# Fitting a minibinder to a LysR-type helix-turn-helix domain

How do you cover a surface where aromatic rings sit among hydroxyls, histidines and arginines? Greasy side chains suit the rings, but any polar group they bury gives up water and needs a new partner. That was the problem posed by this site on an HTH LysR-type domain-containing protein from Klebsiella pneumoniae.

Target sequence: MKPLLDVLVILDALEKEGSFAAASAKLFKTPSALSYTIHRLESDLNIQLLDRSGHRARFTPSGQMLLEKGREVLHIARELEIRAVKLQQGGRIAFVWRWTAPFPWRCSRRQSRHFINNSR

Starting minibinder, 94 residues: SKKEKKIDELLELARKYAKNALKPVELPKSKEEKRKVAKTLVDFFVSDVVDEFSELSDEAFDKFKEDFTEYLTNPDEISFDEMAEKAREEMLAI

Predicted starting complex, target first:
């Protein structure tokens, strides 16, 4: 399901970057694109991934689970692409999964600290 | 006036955010979906900046979030400046 993979990438970026602005910059996506993607999955599954009851958004238990297990799913997705290319060509080639924007680097000036690893 | 200066600072950050946040997004068609996306956008913005505006109360942020969400839901119905002036007055009253 495409919305799930897109959300997994977003959750991973949020945890690593520590802010929505930094994650947006890393993925080369606008905040609206991130918001829309998250909203679609939350609606499709009838769940909340982010607890926004206060002014500091945090991962819900569902969001934390998807973050942690989602990293394994993303790894497997990359391996599947590599294996599929290898089978077609009969040899090894470098195949880089690119469902996110290429070469997002750190947004060094964003100061949100709400997405630290609270549930390690 | 320190509170007034921080409110004006917040609103200027929100202005810059709004210009960037709405770029190349295919908007939802229903008003309900537009509001949910807008609400999430505002929650993201506040979550990123709330620690820098500790002078503002939770109630002030609640007022700001409601006004900004309404603006982002239908940005053609009111201007950013109209939303900002309303939010400024509400936050100062708290």
């Amino acid at each position: 399901m495409k919305p799930l993979l897109d959300v997994l990438v977003i959750l991973d970026a949020l945890e690593k970057e520590g802010s929505f602005a930094a994650a947006s910059a890393k993925l080369f996506k606008t905040p609206s694109a991130l918001s829309y993607t998250i909203h679609r999955l939350e609606s499709d599954l009838n769940i909340q991934l982010l607890d926004r009851s206060g002014h500091r958004a945090r991962f819900t238990p569902s969001g934390q689970m998807l973050l942690e297990k989602g990293r394994e799913v993303l790894h497997i997705a990359r391996e599947l692409e590599i294996r599929a290319v290898k089978l077609q060509q009969g040899g090894r080639i470098a195949f880089v999964w690119r469902w996110t924007a290429p070469f997002p680097w750190r947004c060094s000036r964003r100061q949100s600290r709400h997405f630290i690893n609270n549930s390690r | 006036s320190k509170k007034e200066k921080k409110i004006d600072e917040l609103l200027e950050l929100a202005r810059k955010y709004a210009k960037n946040a709405l770029k190349p997004v295919e908007l939802p068609k229903s008003k309900e979906e537009k509001r949910k996306v807008a609400k999430t956008l505002v929650d993201f913005f506040v979550s990123d900046v709330v620690d820098e505006f500790s002078e503002l109360s939770d109630e002030a942020f609640d007022k700001f979030k409601e006004d900004f969400t309404e603006y982002l839901t239908n940005p053609d119905e009111i201007s950013f400046d109209e939303m900002a002036e309303k939010a400024r007055e509400e936050m100062l009253a708290i």

Structures and outcomes alike were computed: a prediction of the interface, not an assay, settled each comparison. Every candidate was compared with the template, meaning the best design up to that point.

## L41→I

The first candidate, L41→I in binder helix 2, scored level with the template, which stayed in place. Leucine had rested against target P31, S32 and S35, while isoleucine, branching nearer the backbone, reached only S32. Apparently those extra contacts counted for little here.

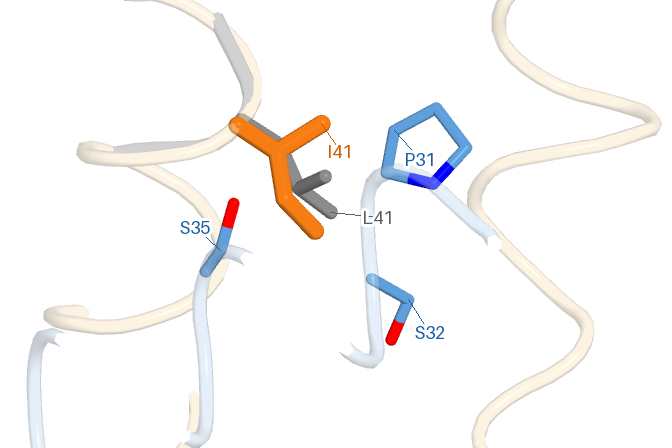
L41→I beside target P31, S32 and S35, with the old side chain gray, the new one orange and target residues blue. Each close-up shows one of several predicted models, with close polar atoms joined by dashes; some don't hold up in repeat predictions, and the text doesn't count them.

## F44→D

One turn along, F44→D was predicted to strengthen binding and became the template. Look at the trade. Phenylalanine had nestled among target F20, L34, S35, I38 and L50. Aspartate gave up most of that packing but kept F20, hydrogen-bonded to S35 and formed a salt bridge with target R52. Satisfying those polar neighbors seemed to outweigh the hydrophobic contact.

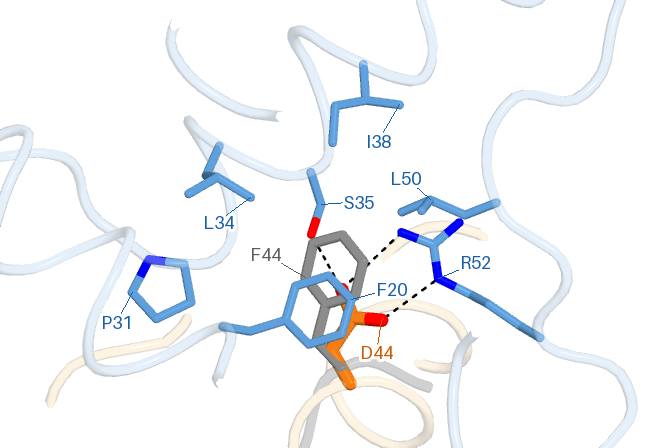
F44→D among target F20, L34, S35, I38, L50 and R52.

## K23→L + S47→W + F61→N

Together, K23→L + S47→W + F61→N, one in each of helices 1 to 3, scored below the template. Tryptophan spread across the target's loop, but position 47 lost its hydrogen bonds to the backbone of target H55 and A57. Binder N61 lost the phenylalanine's contact with H55, binder L23 found no lasting partner, and the binder shifted. Crowding at the loop was a plausible cause, though no replacement was tested alone.

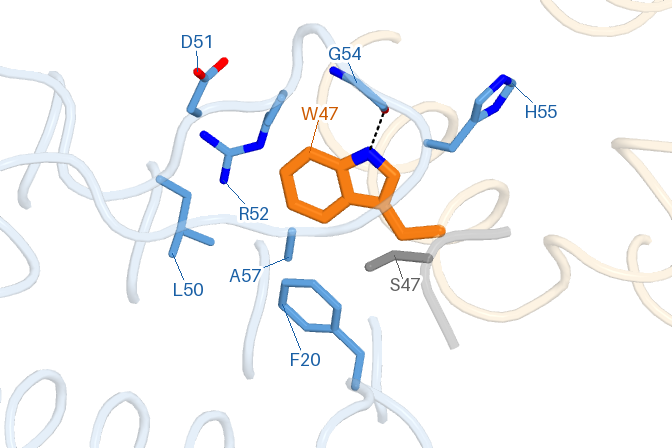
S47→W with target F20, R52, G54, H55 and A57.

## D44→N

D44→N was predicted to weaken binding. Asparagine is about the size of aspartate but neutral. It still touched target F20, yet the salt bridge to target R52 became a hydrogen bond, and the bond to target S35 disappeared. That suggested charge was part of aspartate's advantage.

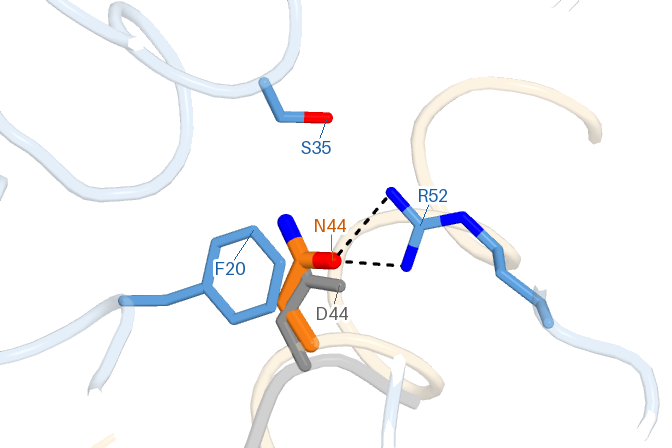
D44→N with target F20, S35 and R52.

## Y17→F

In helix 1, Y17→F scored far above the template and was carried forward. Without its hydroxyl, the ring exchanged target P31 for S32. Binder N20 now met target T30, and binder E26 gained a backbone hydrogen bond to target Y36 and a salt bridge with R40, while binder A21 lost its bond to S32. The benefit may have come from the helix settling differently, more than from the ring's own contact.

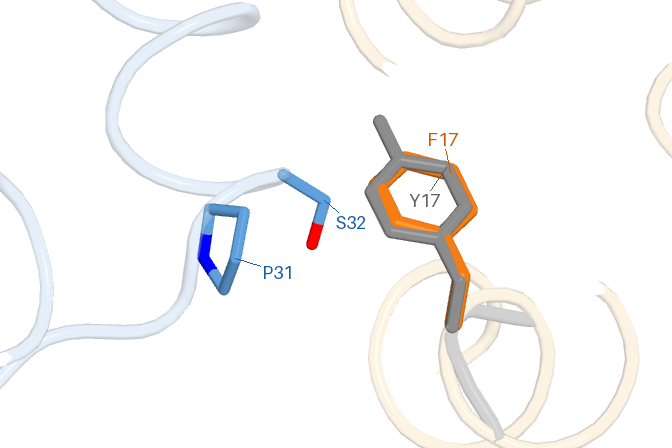
Y17→F near target P31 and S32, with the old binder laid onto the new pose.

## K36→E

Reversing a charge in helix 2 with K36→E left predicted binding about the same, so the template kept lysine. Either side chain only grazed target H39, which probably explained the indifference.

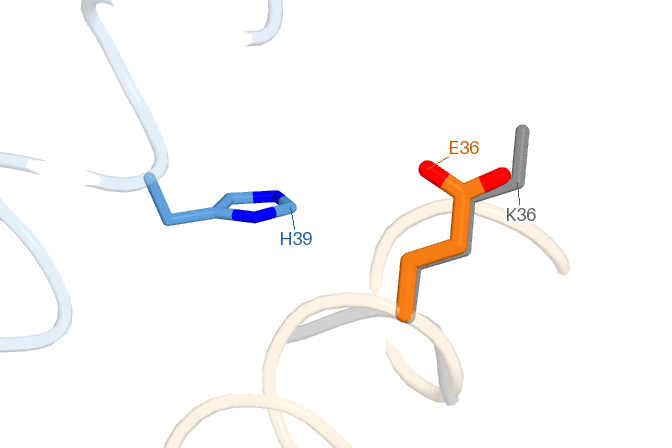
K36→E beside target H39.

## K36→R + D44→T + S47→T

The candidate with K36→R + D44→T + S47→T scored far below the template. Binder R36 remained peripheral. T44 kept a hydrogen bond to target S35 but had no charge to offer target R52, and T47 lost serine's bond to the target A57 backbone. Binder E26 also let go of both its partners. Any of these polar losses could have contributed.

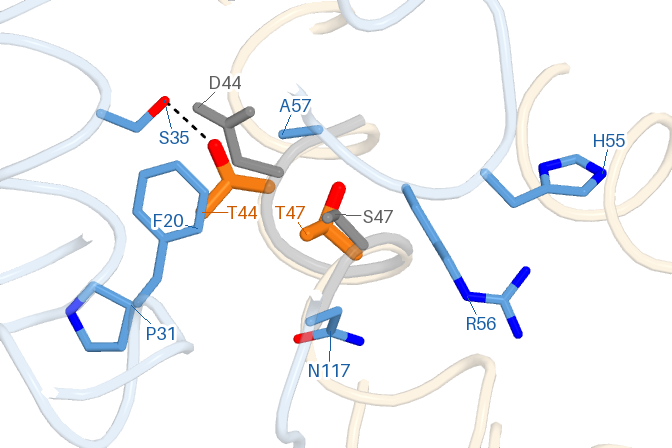
D44→T + S47→T with target F20, P31, S35, H55, R56 and A57.

## E26→Y + L41→G + F61→W

E26→Y + L41→G + F61→W was predicted to weaken binding greatly. Tyrosine merely brushed target Y36, and the bridge to target R40 was gone. Glycine surrendered leucine's packing against target S32, S35 and Y36, while tryptophan still lay against target H55. Glycine also tends to loosen helices, but the blame could not be divided among the three.

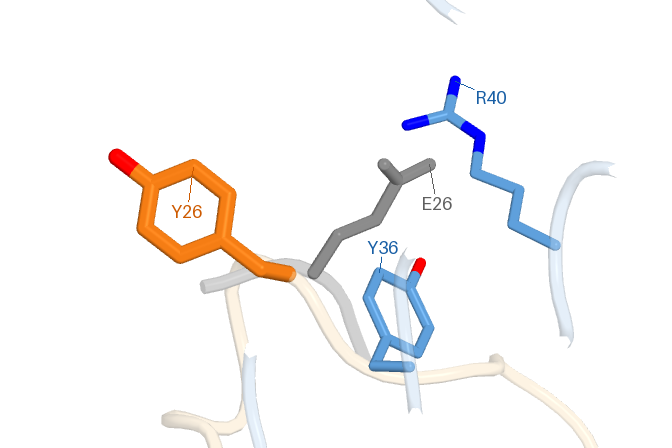
E26→Y with target Y36 and R40.

## D48→L

On its own, D48→L in helix 2 scored far below the template. Aspartate had hydrogen-bonded to the backbone of target F20 and A21, at the start of a helix, where exposed amide groups welcome a carboxylate. Leucine touched both residues and target P31, but its side chain could accept no hydrogen bond. It probably covered polar groups without satisfying them.

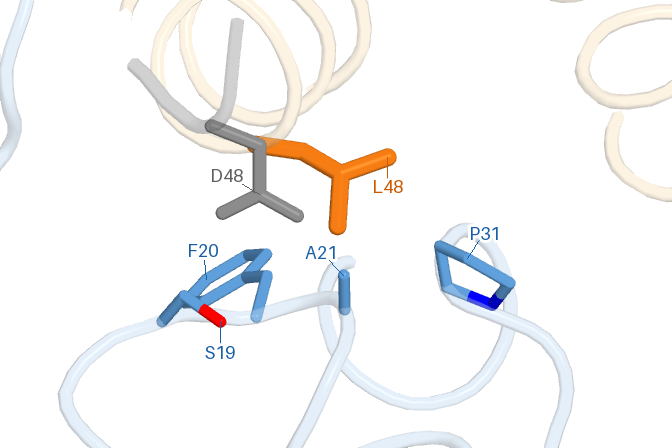
D48→L with target S19, F20, A21 and P31.

## A21→V + L41→I + D44→E

Predicted binding weakened sharply with A21→V + L41→I + D44→E. The valine, in binder helix 1, only skimmed target P31 and S32, and isoleucine kept just S32. Glutamate preserved the links to target S35 and R52, yet binder F17, N20 and E26 each lost a contact. This candidate alone could not identify the cause.

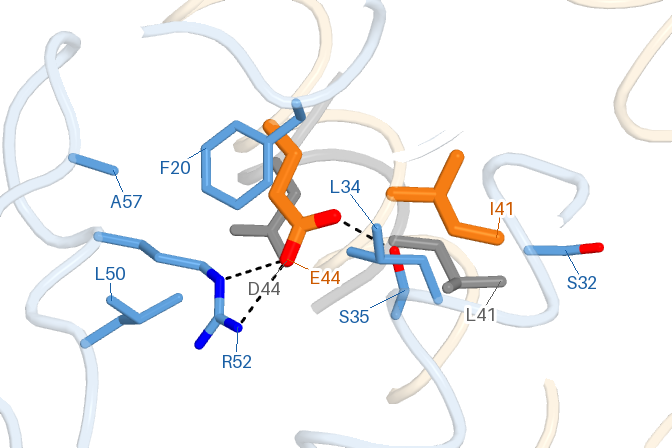
D44→E + L41→I with target F20, S32, S35 and R52.

## D44→E

Taken alone, D44→E also scored far below the template, so one extra methylene sufficed for a large loss. Notice that the hydrogen bond to target S35 and the bridge to target R52 survived, while the same helix 1 contacts vanished again. The longer side chain may have kept its partners at the cost of the binder's seating. Position 44 seemed to need short reach as well as charge.

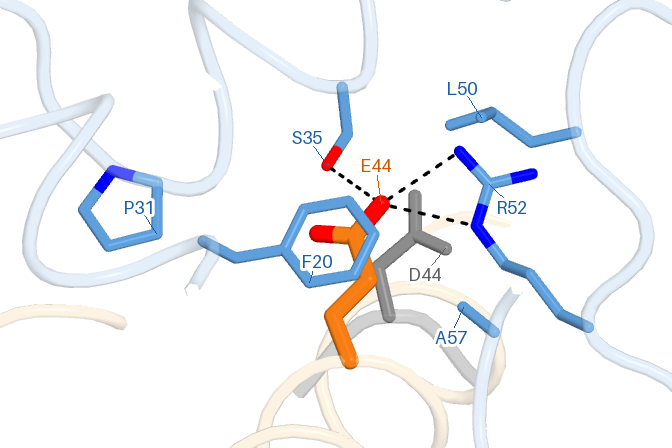
D44→E with target F20, P31, S35 and R52.

## K5→E + N20→D + P24→F

K5→E + N20→D + P24→F, all in helix 1, scored above the template, and all three were kept. Binder D20 added a hydrogen bond to target T30. Where proline had made no consistent contact, phenylalanine lay against target S32, A33 and Y36, and binder L27 joined it on Y36. Position 5 stayed clear of the target, and binder F17 and E26 lost their contacts. The new bond and aromatic packing were both plausible contributors, but neither was isolated.

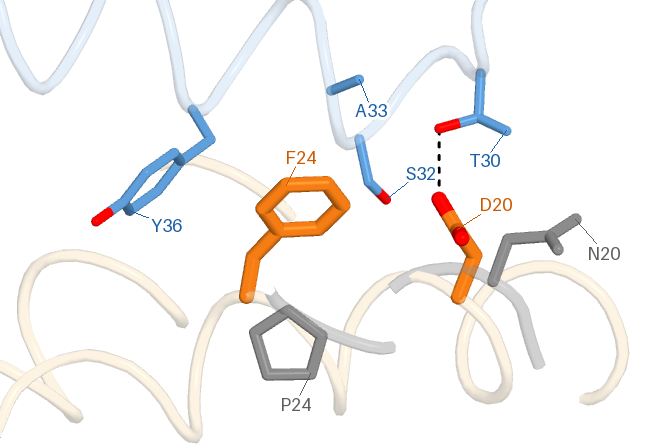
N20→D + P24→F with target T30, S32, A33 and Y36.

## K36→R + D48→N + K65→Y

Against this new template, K36→R + D48→N + K65→Y was predicted to weaken binding substantially. Arginine again hardly reached target H39. Asparagine kept the bonds to the target F20 and A21 backbone, though without a charge to complement that helix end. In binder helix 3, tyrosine lost lysine's hydrogen bonds to target H55 and the G54 backbone. The missing charge, the missing bonds or both may have mattered.

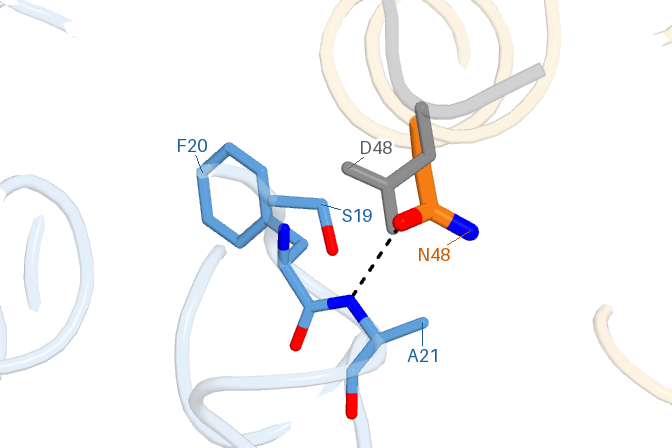
D48→N with target S19, F20 and A21.

## D20→T

D20→T scored far below the template. Aspartate had hydrogen-bonded to target T30, whereas threonine held on to nothing consistently and the binder moved. This suggested that position 20 helped locate helix 1, and that a branched threonine could not reach T30 as aspartate and asparagine had.

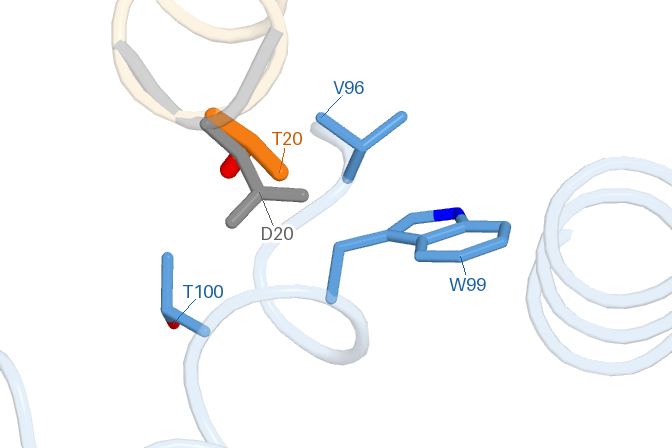
D20→T with target V96, W99 and T100, the old binder laid onto the new pose.

## D58→W

In helix 3, D58→W was predicted to weaken binding severely. Aspartate had sat against target H55 and made a backbone hydrogen bond to it. With tryptophan, the binder could not be placed reliably, so there were no trustworthy new contacts to interpret. Excess bulk remained only a guess.

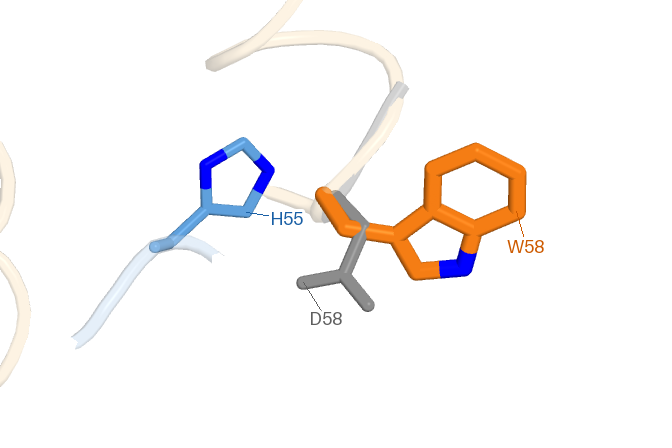
D58→W beside target H55, with the variant laid onto the earlier design's pose.

## L27→K

L27→K, in helix 1, scored about even with the template and was not adopted. Both side chains leaned on target Y36, lysine's methylenes presumably standing in for leucine.

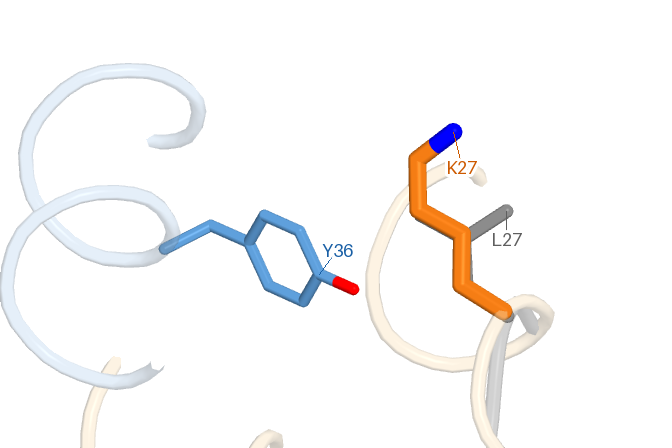
L27→K beside target Y36.

## V50→A

Trimming helix 2 with V50→A made no clear difference to predicted binding, and valine stayed. Alanine kept the contact with target R56 and lost the one with H55, which was apparently dispensable.

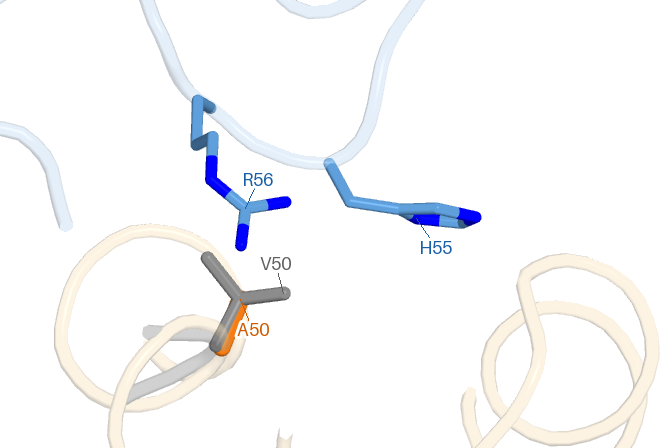
V50→A with target H55 and R56.

## K5→E + Y17→F + N20→D + P24→F + F44→D

The best design overall carried these five replacements. It scored far above the start, and its interface was predicted with confidence.

Final sequence: SKKEEKIDELLELARKFAKDALKFVELPKSKEEKRKVAKTLVDDFVSDVVDEFSELSDEAFDKFKEDFTEYLTNPDEISFDEMAEKAREEMLAI

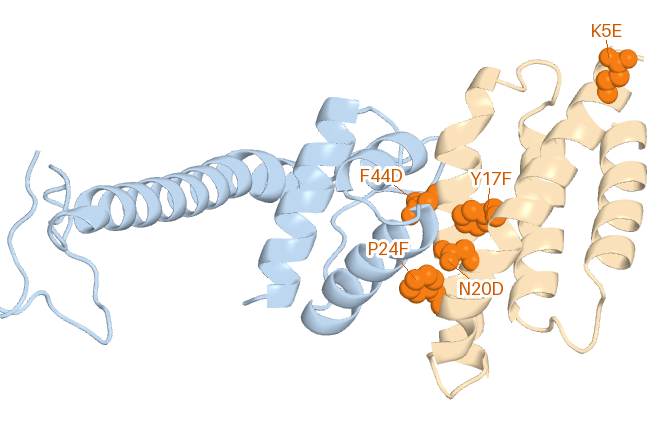
The whole final complex, with the target pale blue, the binder pale orange and the side chains that differ from the start as orange spheres.

So what did this target want? In binder helix 2, the predictions favored two short carboxylates: D44 for target S35 and R52, and D48 for the backbone of target F20 and A21. In helix 1 they favored phenylalanine over tyrosine at 17, along with D20 bonding to target T30 and F24 against target Y36, a pair that arrived together. The target's G54 to A57 loop was held by binder residues including a small S47, an acidic D58, an aromatic F61 and a hydrogen-bonding K65, though of those four only D58 was tested alone.

Binder positions 27, 36, 41 and 50 tolerated the single replacements tried. The predictions argued against lengthening or neutralizing binder D44, and against leucine at 48, threonine at 20 and tryptophan at 58. On this mixed surface, they favored polar side chains with both the chemistry and the reach to suit their partners.